Researcher: The target is a GNAT-family acetyltransferase from Mycobacteriaceae: MAQIREIIEGQTAQAVEAMLLLRPRWKTADAVIDFIDSKLRPTGYRLVGAFEPSSGAASSIIGFRELWSTAHGHYMYIDDVSTLETARGNGFADELIRWVIADATRRRCDGVHLDSGVGSDRAAAHRLYMRNQMRISAHHFSLEVDT

The starting antibody Fv, numbered sequentially along each chain, is: VH: QVQLQQSGAELVKPGASVKLSCKASGYTFITDFMYWVKQRPGQGLEWIGEIDVTKDTTNFNEKFKSKATLTVDKSSSTAYMQLSSLTSEDSAVYYCTRFSQYGYWGQGTLVTVSA VL: DIQMTQSPASLSVSVGETVTITCRASENVRRFLAWYQQKQGKSPQLLVYAANFLGDGVPSRFSGSGSGTQYSLKINSLQSEDFGSYYCQHNFNDEWTFGGGTKLEIK

This is the structural model for those sequences.
Amino acid sequence: MAQIREIIEGQTAQAVEAMLLLRPRWKTADAVIDFIDSKLRPTGYRLVGAFEPSSGAASSIIGFRELWSTAHGHYMYIDDVSTLETARGNGFADELIRWVIADATRRRCDGVHLDSGVGSDRAAAHRLYMRNQMRISAHHFSLEVDT
Amino acid sequence: QVQLQQSGAELVKPGASVKLSCKASGYTFITDFMYWVKQRPGQGLEWIGEIDVTKDTTNFNEKFKSKATLTVDKSSSTAYMQLSSLTSEDSAVYYCTRFSQYGYWGQGTLVTVSA
Amino acid sequence: DIQMTQSPASLSVSVGETVTITCRASENVRRFLAWYQQKQGKSPQLLVYAANFLGDGVPSRFSGSGSGTQYSLKINSLQSEDFGSYYCQHNFNDEWTFGGGTKLEIK
Repeated sequence: MAQIREIIEGQTAQAVEAMLLLRPRWKTADAVIDFIDSKLRPTGYRLVGAFEPSSGAASSIIGFRELWSTAHGHYMYIDDVSTLETARGNGFADELIRWVIADATRRRCDGVHLDSGVGSDRAAAHRLYMRNQMRISAHHFSLEVDT
Repeated sequence: QVQLQQSGAELVKPGASVKLSCKASGYTFITDFMYWVKQRPGQGLEWIGEIDVTKDTTNFNEKFKSKATLTVDKSSSTAYMQLSSLTSEDSAVYYCTRFSQYGYWGQGTLVTVSA
Repeated sequence: DIQMTQSPASLSVSVGETVTITCRASENVRRFLAWYQQKQGKSPQLLVYAANFLGDGVPSRFSGSGSGTQYSLKINSLQSEDFGSYYCQHNFNDEWTFGGGTKLEIK
């Protein structure tokens, strides 16, 4: 039976394995911990994990921000959802999304938002979002600025 | 295994005060809220108030604002509710609860106010 | 304060029937609405939150619906373990208010 709990500052290492699986650009535990703790947490980023019995590392994580905008009012934005390959098929990501939805309800947010890529490797993620009552509501536009 | 373990039943006299406890385990207590609910025998549920554990700030049902005091001890993951100036109207079961997709509730503490 | 009017106050039904319990708010509570079940002598248990999200571990025969001021809890194919009291609750506008309850008795 997995334990769902928030991963607070000082505990970020517990999320590293799942985060680096999702975001390999950060390469090392130290780099991703430093980025999360020094850049993300000061802007309202929060991290919740699903922990299997006797494990000190989260098998699944969700990272999100509490935000305000003229378009959406008061809302939660989900940045990261990652489940270790060995832990998939146990419903952990569903549980974490519902955790954020319950937290948004507790804080009286107007909604919960995220973006997801459209490649074939994202099909399972799209099914996850849809079965948790999320809908496609907008197009995401991007432009790389290399220099 | 989230648990909210409440303190035992109280038998008290009118005019006295009582302090109820709710010990939390199995989740991150210090970034969450704790809610308190009253239920008189054979009656419905009534919200007393809440405490934001992070900020140590409270919000109350106006009916209970002068009756109840909510506090926390972060180091022991324990929430407290003190009820003052007790009358027979305060005889009830008192629950602590955490709002989540699981809906965790304490087992309740019976308070009996009897002359 | 936002008032919550829950109906019916009591209901006698047979196992296998479908039951609908309603809750009306005096103001728009914007889907900040939950449903709880309480069996005699026990703590309440969450059934639904955010109007229509099923609580984790709750049987799929339970469902919530509604928006604005009107909300419903539906129990399909009632089971003998479903008798007890049911409460709606809003958490809108920095307050919690429970409905008056519905006592569900098995006929």

Modeller: Every structure and every change in binding here is computed rather than measured.

Researcher: Give a verdict on heavy-chain Ile30Val with Thr54Glu: tighter, looser, or the same binding?

Modeller: Tighter, by prediction, so this becomes the parent sequence. Ile30 rests against target Ile8, which the shorter valine only grazes, and position 54 has no lasting contact before or after. These contacts don't explain the gain, and neither edit can be credited alone.

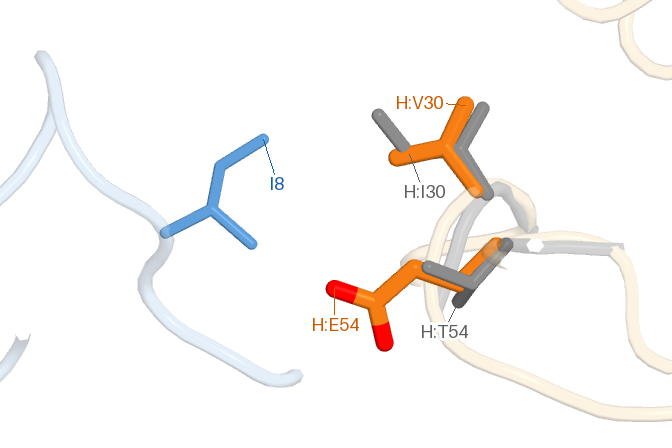
Heavy-chain Ile30Val and Thr54Glu with target Ile8, showing old side chains in gray, new ones in orange and the target in blue. Only one of the repeated predictions is pictured each time, with dashes for its possible hydrogen bonds; the text goes by what most predictions agree on, which may be fewer bonds.

Researcher: With heavy-chain Phe99Met and Gln101Lys, does the binder become less sticky?

Modeller: Yes, far less sticky in the prediction. In the parent sequence, Phe99 lies against target Thr105 and Arg106, while Gln101 hydrogen-bonds to the backbone of target Glu95 and leans on Arg98 and Trp99. The variant cannot be placed reliably, so its contacts are unknown.

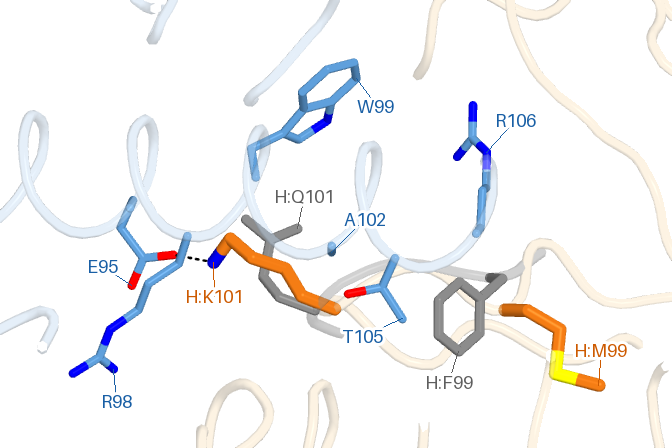
Heavy-chain Phe99Met and Gln101Lys with target Glu95, Arg98, Trp99, Thr105 and Arg106.

Researcher: How would you describe the impact of heavy-chain Phe99Leu with Gln101Ser?

Modeller: Strongly negative, the predictions suggest. Again, no dependable bound arrangement emerges. Leucine lacks the flat ring and serine lacks glutamine's reach, so CDR-H3 may no longer fit the target helix.

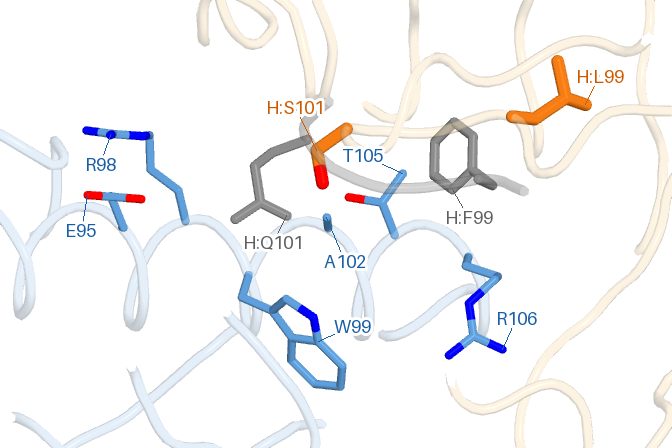
Heavy-chain Phe99Leu and Gln101Ser with target Glu95, Arg98, Trp99, Thr105 and Arg106.

Researcher: Tell me whether light-chain Phe92Ala binds better or worse than the parent sequence.

Modeller: Better, as modelled, and the edit joins the parent sequence. Both residues only brush target Arg108, so the contacts offer no clear explanation. The ring may be unnecessary bulk in CDR-L3.

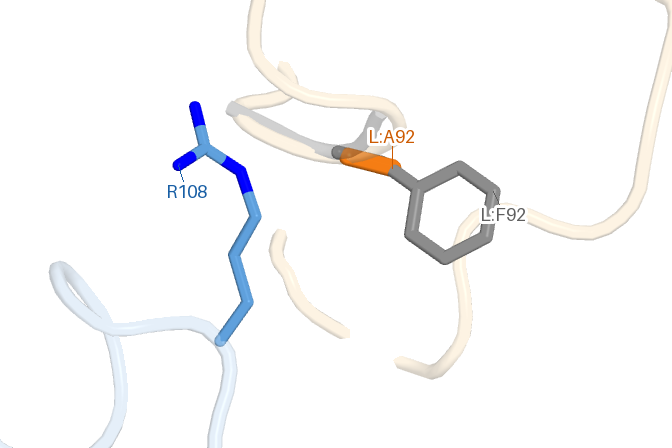
Light-chain Phe92Ala with target Arg108.

Researcher: Is the variant with heavy-chain Ser100Gly and light-chain Asp94Ala a weaker or stronger partner?

Modeller: Weaker, it appears from the prediction. Alanine cannot keep Asp94's salt bridge to target Arg108, while glycine, like serine, scarcely reaches target Ala102. New hydrogen bonds, including one from the light-chain Asn93 backbone to target Arg108, apparently don't compensate.

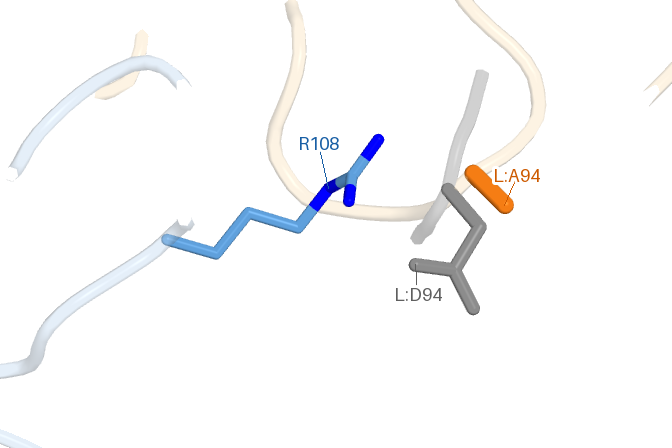
Light-chain Asp94Ala with target Arg108.

Researcher: And your verdict on heavy-chain Ser100Gly alone: tighter, looser, or the same?

Modeller: Predicted looser, so the previous loss cannot simply be blamed on the salt bridge. The faint contact with target Ala102 persists, but heavy-chain Arg98 now sits near target Arg106, bringing positive charges together. Glycine may make the loop too flexible in both variants.

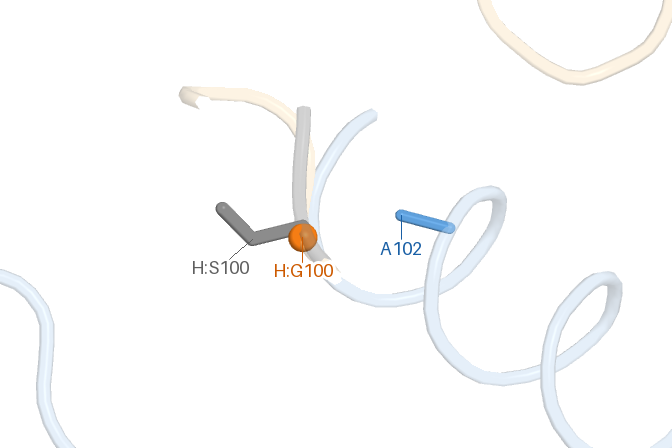
Heavy-chain Ser100Gly with target Ala102.

Researcher: Does heavy-chain Gln101Lys by itself make the binder less sticky?

Modeller: Yes, predicted binding falls sharply. Lysine still lies against target Arg98 and Trp99, and trades the hydrogen bond to target Glu95's backbone for a salt bridge with its side chain. Meanwhile, heavy-chain Tyr102 loses its hydrogen bond to that glutamate, and light-chain Asp56 its salt bridge to target Arg98. The new charge pair seems to disrupt a more valuable network.

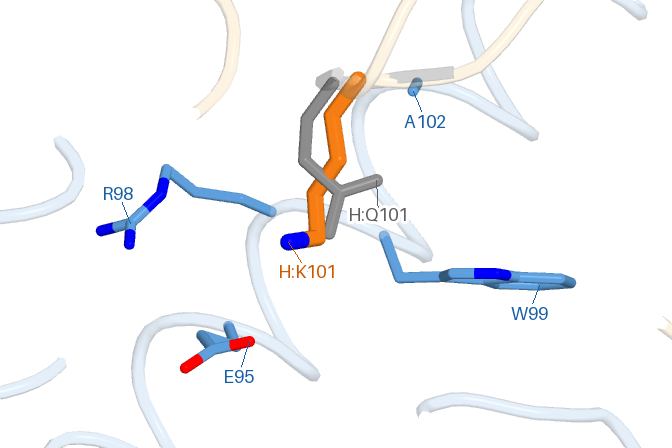
Heavy-chain Gln101Lys with target Glu95, Arg98, Trp99 and Ala102.

Researcher: What is the impact of heavy-chain Phe99Tyr with light-chain Phe53Asp?

Modeller: Strongly negative, as computed. Tyrosine preserves the ring's contacts with target Ala102, Thr105 and Arg106, but aspartate gives up Phe53's hold on target Ile101 and Gln133. Neighbouring light-chain bonds to target Gln133 and Arg98 also vanish. A charge replacing a hydrophobic contact is the likelier cause, though the edits aren't separated.

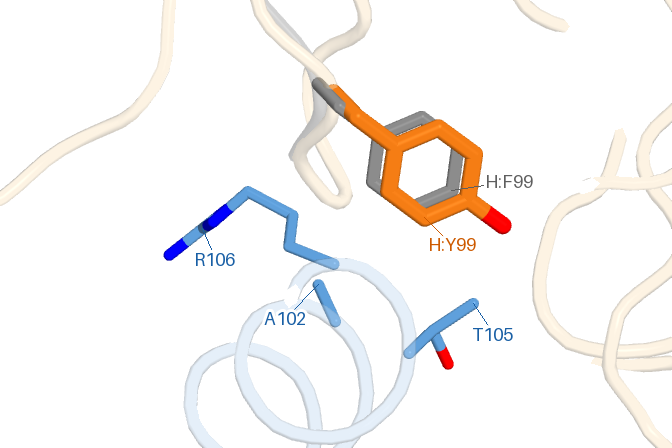
Heavy-chain Phe99Tyr with target Ala102, Thr105 and Arg106.

Researcher: Does light-chain Tyr49His leave binding better or worse?

Modeller: Far worse, by prediction. This framework tyrosine covers target Ile101 and Ala102, whereas histidine only skims target Arg98 and Ile101. The smaller, more polar ring probably suits this hydrophobic patch poorly. Light-chain Asp94 also loses its salt bridge to target Arg108.

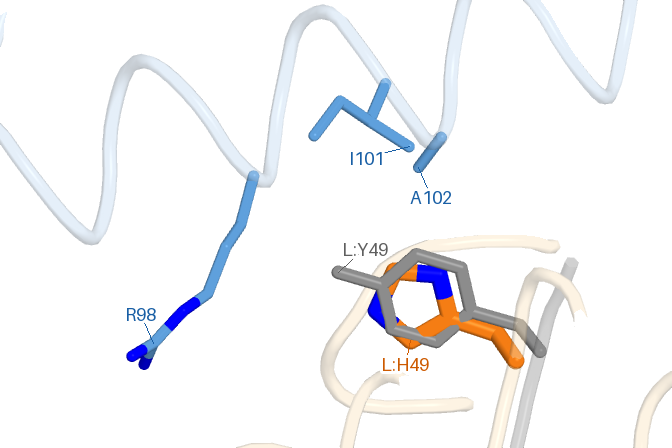
Light-chain Tyr49His with target Arg98, Ile101 and Ala102.

Researcher: Do heavy-chain Tyr102His and light-chain Arg31Ser make a weaker or stronger partner?

Modeller: Weaker, as modelled. Tyr102 rests on target Glu95 and hydrogen-bonds to it, while histidine, perhaps too short, makes no lasting contact. Light-chain position 31 doesn't engage the target with either residue, though it could matter indirectly.

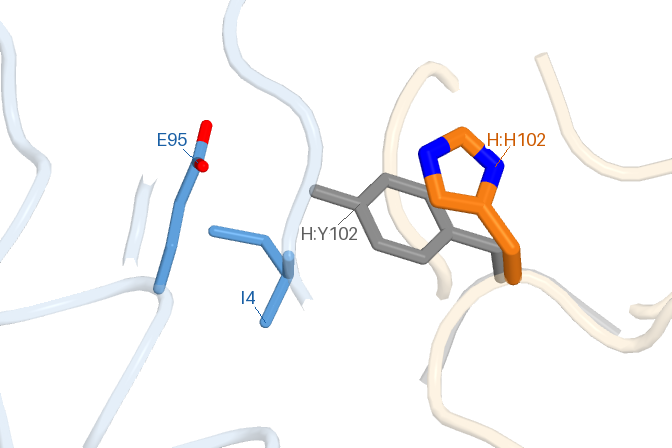
Heavy-chain Tyr102His with target Ile4 and Glu95.

Researcher: Give a verdict on light-chain Phe53Ile: tighter, looser, or the same?

Modeller: Looser, in the prediction. Isoleucine keeps the contact with target Ile101 but loses target Gln133. Hydrophobicity alone seems insufficient, and the broad ring may be needed to span both.

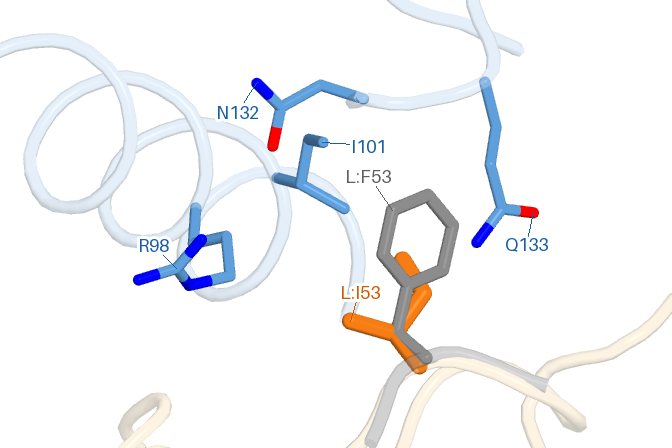
Light-chain Phe53Ile with target Arg98, Ile101, Asn132 and Gln133.

Researcher: With heavy-chain Tyr102His and light-chain Asn52Tyr, is the binder less sticky?

Modeller: Yes, it is expected to be. Histidine again lets go of target Glu95, and the bulky tyrosine replaces Asn52's hydrogen bond to target Gln133 with a glancing touch. Either loss could contribute.

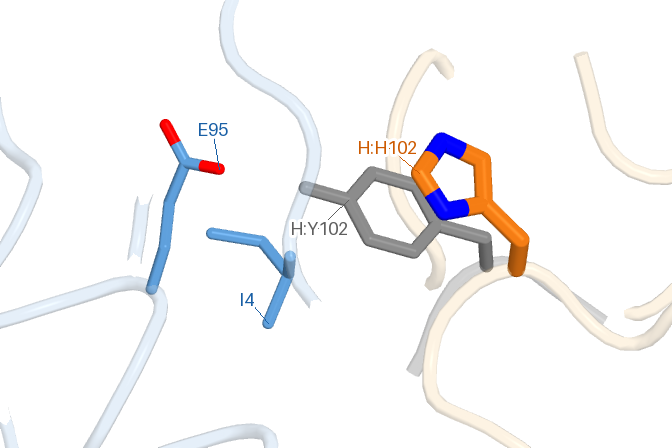
Heavy-chain Tyr102His with target Ile4 and Glu95.

Researcher: How would you describe the impact of light-chain Ala50Ile?

Modeller: Negative, the predictions suggest. Alanine hardly meets target Thr105, while isoleucine presses against both it and Ile101. However, light-chain Tyr49 loses contact with target Ala102, so the added bulk may crowd a useful neighbour.

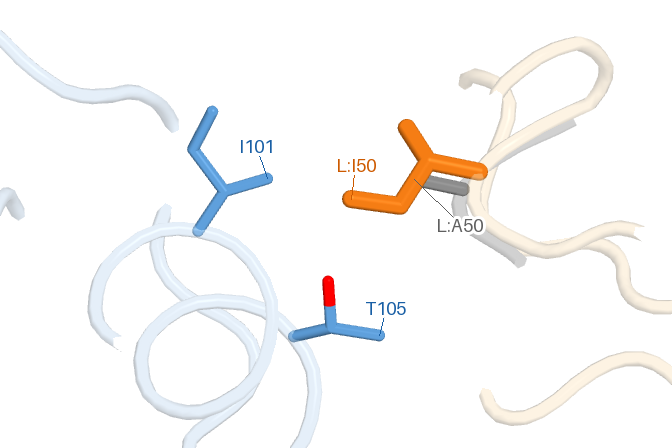
Light-chain Ala50Ile with target Ile101 and Thr105.

Researcher: Tell me whether heavy-chain Ser100Ala with light-chain Asn52Pro binds better or worse.

Modeller: Far worse, as computed. Alanine sits more snugly against target Ala102, and proline touches target Gln133 without asparagine's hydrogen bond. Heavy-chain Gln101 and Tyr102 also lose their hydrogen bonds to target Glu95. The extra packing seems a poor trade for those polar links.

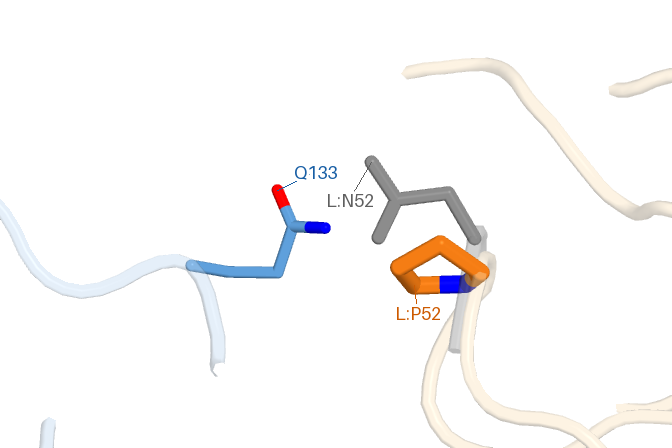
Light-chain Asn52Pro with target Gln133.

Researcher: Is the variant with heavy-chain Asp32Ser and light-chain Asn91Lys a weaker or stronger partner?

Modeller: Much weaker, by prediction, with no trustworthy placement on the target. In the parent sequence, Asp32 forms a salt bridge with target Arg106, and Asn91 hydrogen-bonds with target Thr105 and Arg108. Removing a negative charge and adding a positive one near these arginines plausibly causes repulsion.

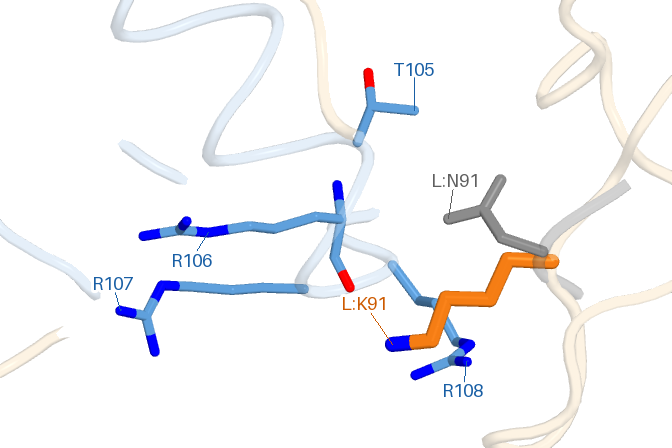
Light-chain Asn91Lys, laid onto the parent sequence's pose, with target Thr105, Arg106, Arg107 and Arg108.

Researcher: Which design comes out best overall?

Modeller: The one carrying heavy-chain Ile30Val and Thr54Glu plus light-chain Phe92Ala, predicted to bind better than the start: VH: QVQLQQSGAELVKPGASVKLSCKASGYTFVTDFMYWVKQRPGQGLEWIGEIDVEKDTTNFNEKFKSKATLTVDKSSSTAYMQLSSLTSEDSAVYYCTRFSQYGYWGQGTLVTVSA VL: DIQMTQSPASLSVSVGETVTITCRASENVRRFLAWYQQKQGKSPQLLVYAANFLGDGVPSRFSGSGSGTQYSLKINSLQSEDFGSYYCQHNANDEWTFGGGTKLEIK

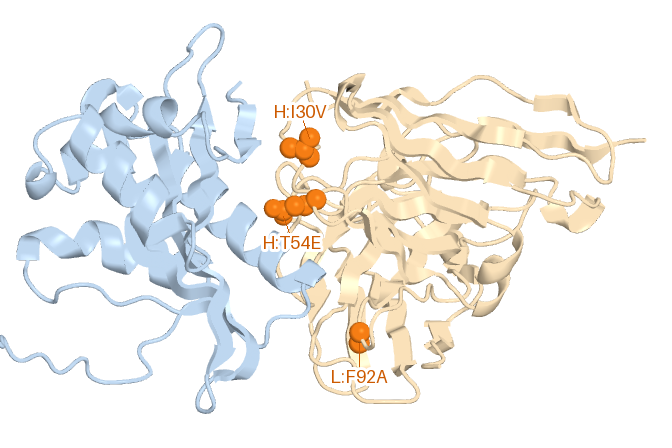
The final complex, with the target pale blue, the binder pale orange and the changed side chains as orange spheres.

Researcher: What does this target want from a binder?

Modeller: The predictions favor aromatic rings along the target helix: light-chain Tyr49 and Phe53 around target Ile101, and heavy-chain Phe99 and light-chain Phe32 around target Thr105. Single edits support only the first two.

They also favor neutral hydrogen-bonding side chains, with heavy-chain Gln101 and Tyr102 at target Glu95, light-chain Asn52 at target Gln133, and light-chain Asn91 at target Thr105. Opposite charges complete the modelled interface. Heavy-chain Asp32 meets target Arg106, while light-chain Asp56, Asp94 and Arg30 meet target Arg98, Arg108 and Asp110, respectively.

The predictions argue against glycine at heavy-chain 100, lysine at heavy-chain 101, extra bulk at light-chain 50, and smaller side chains at light-chain 49 or 53. The predicted gains come from positions with little or no lasting target contact in the final design, leaving the central rings and polar network intact.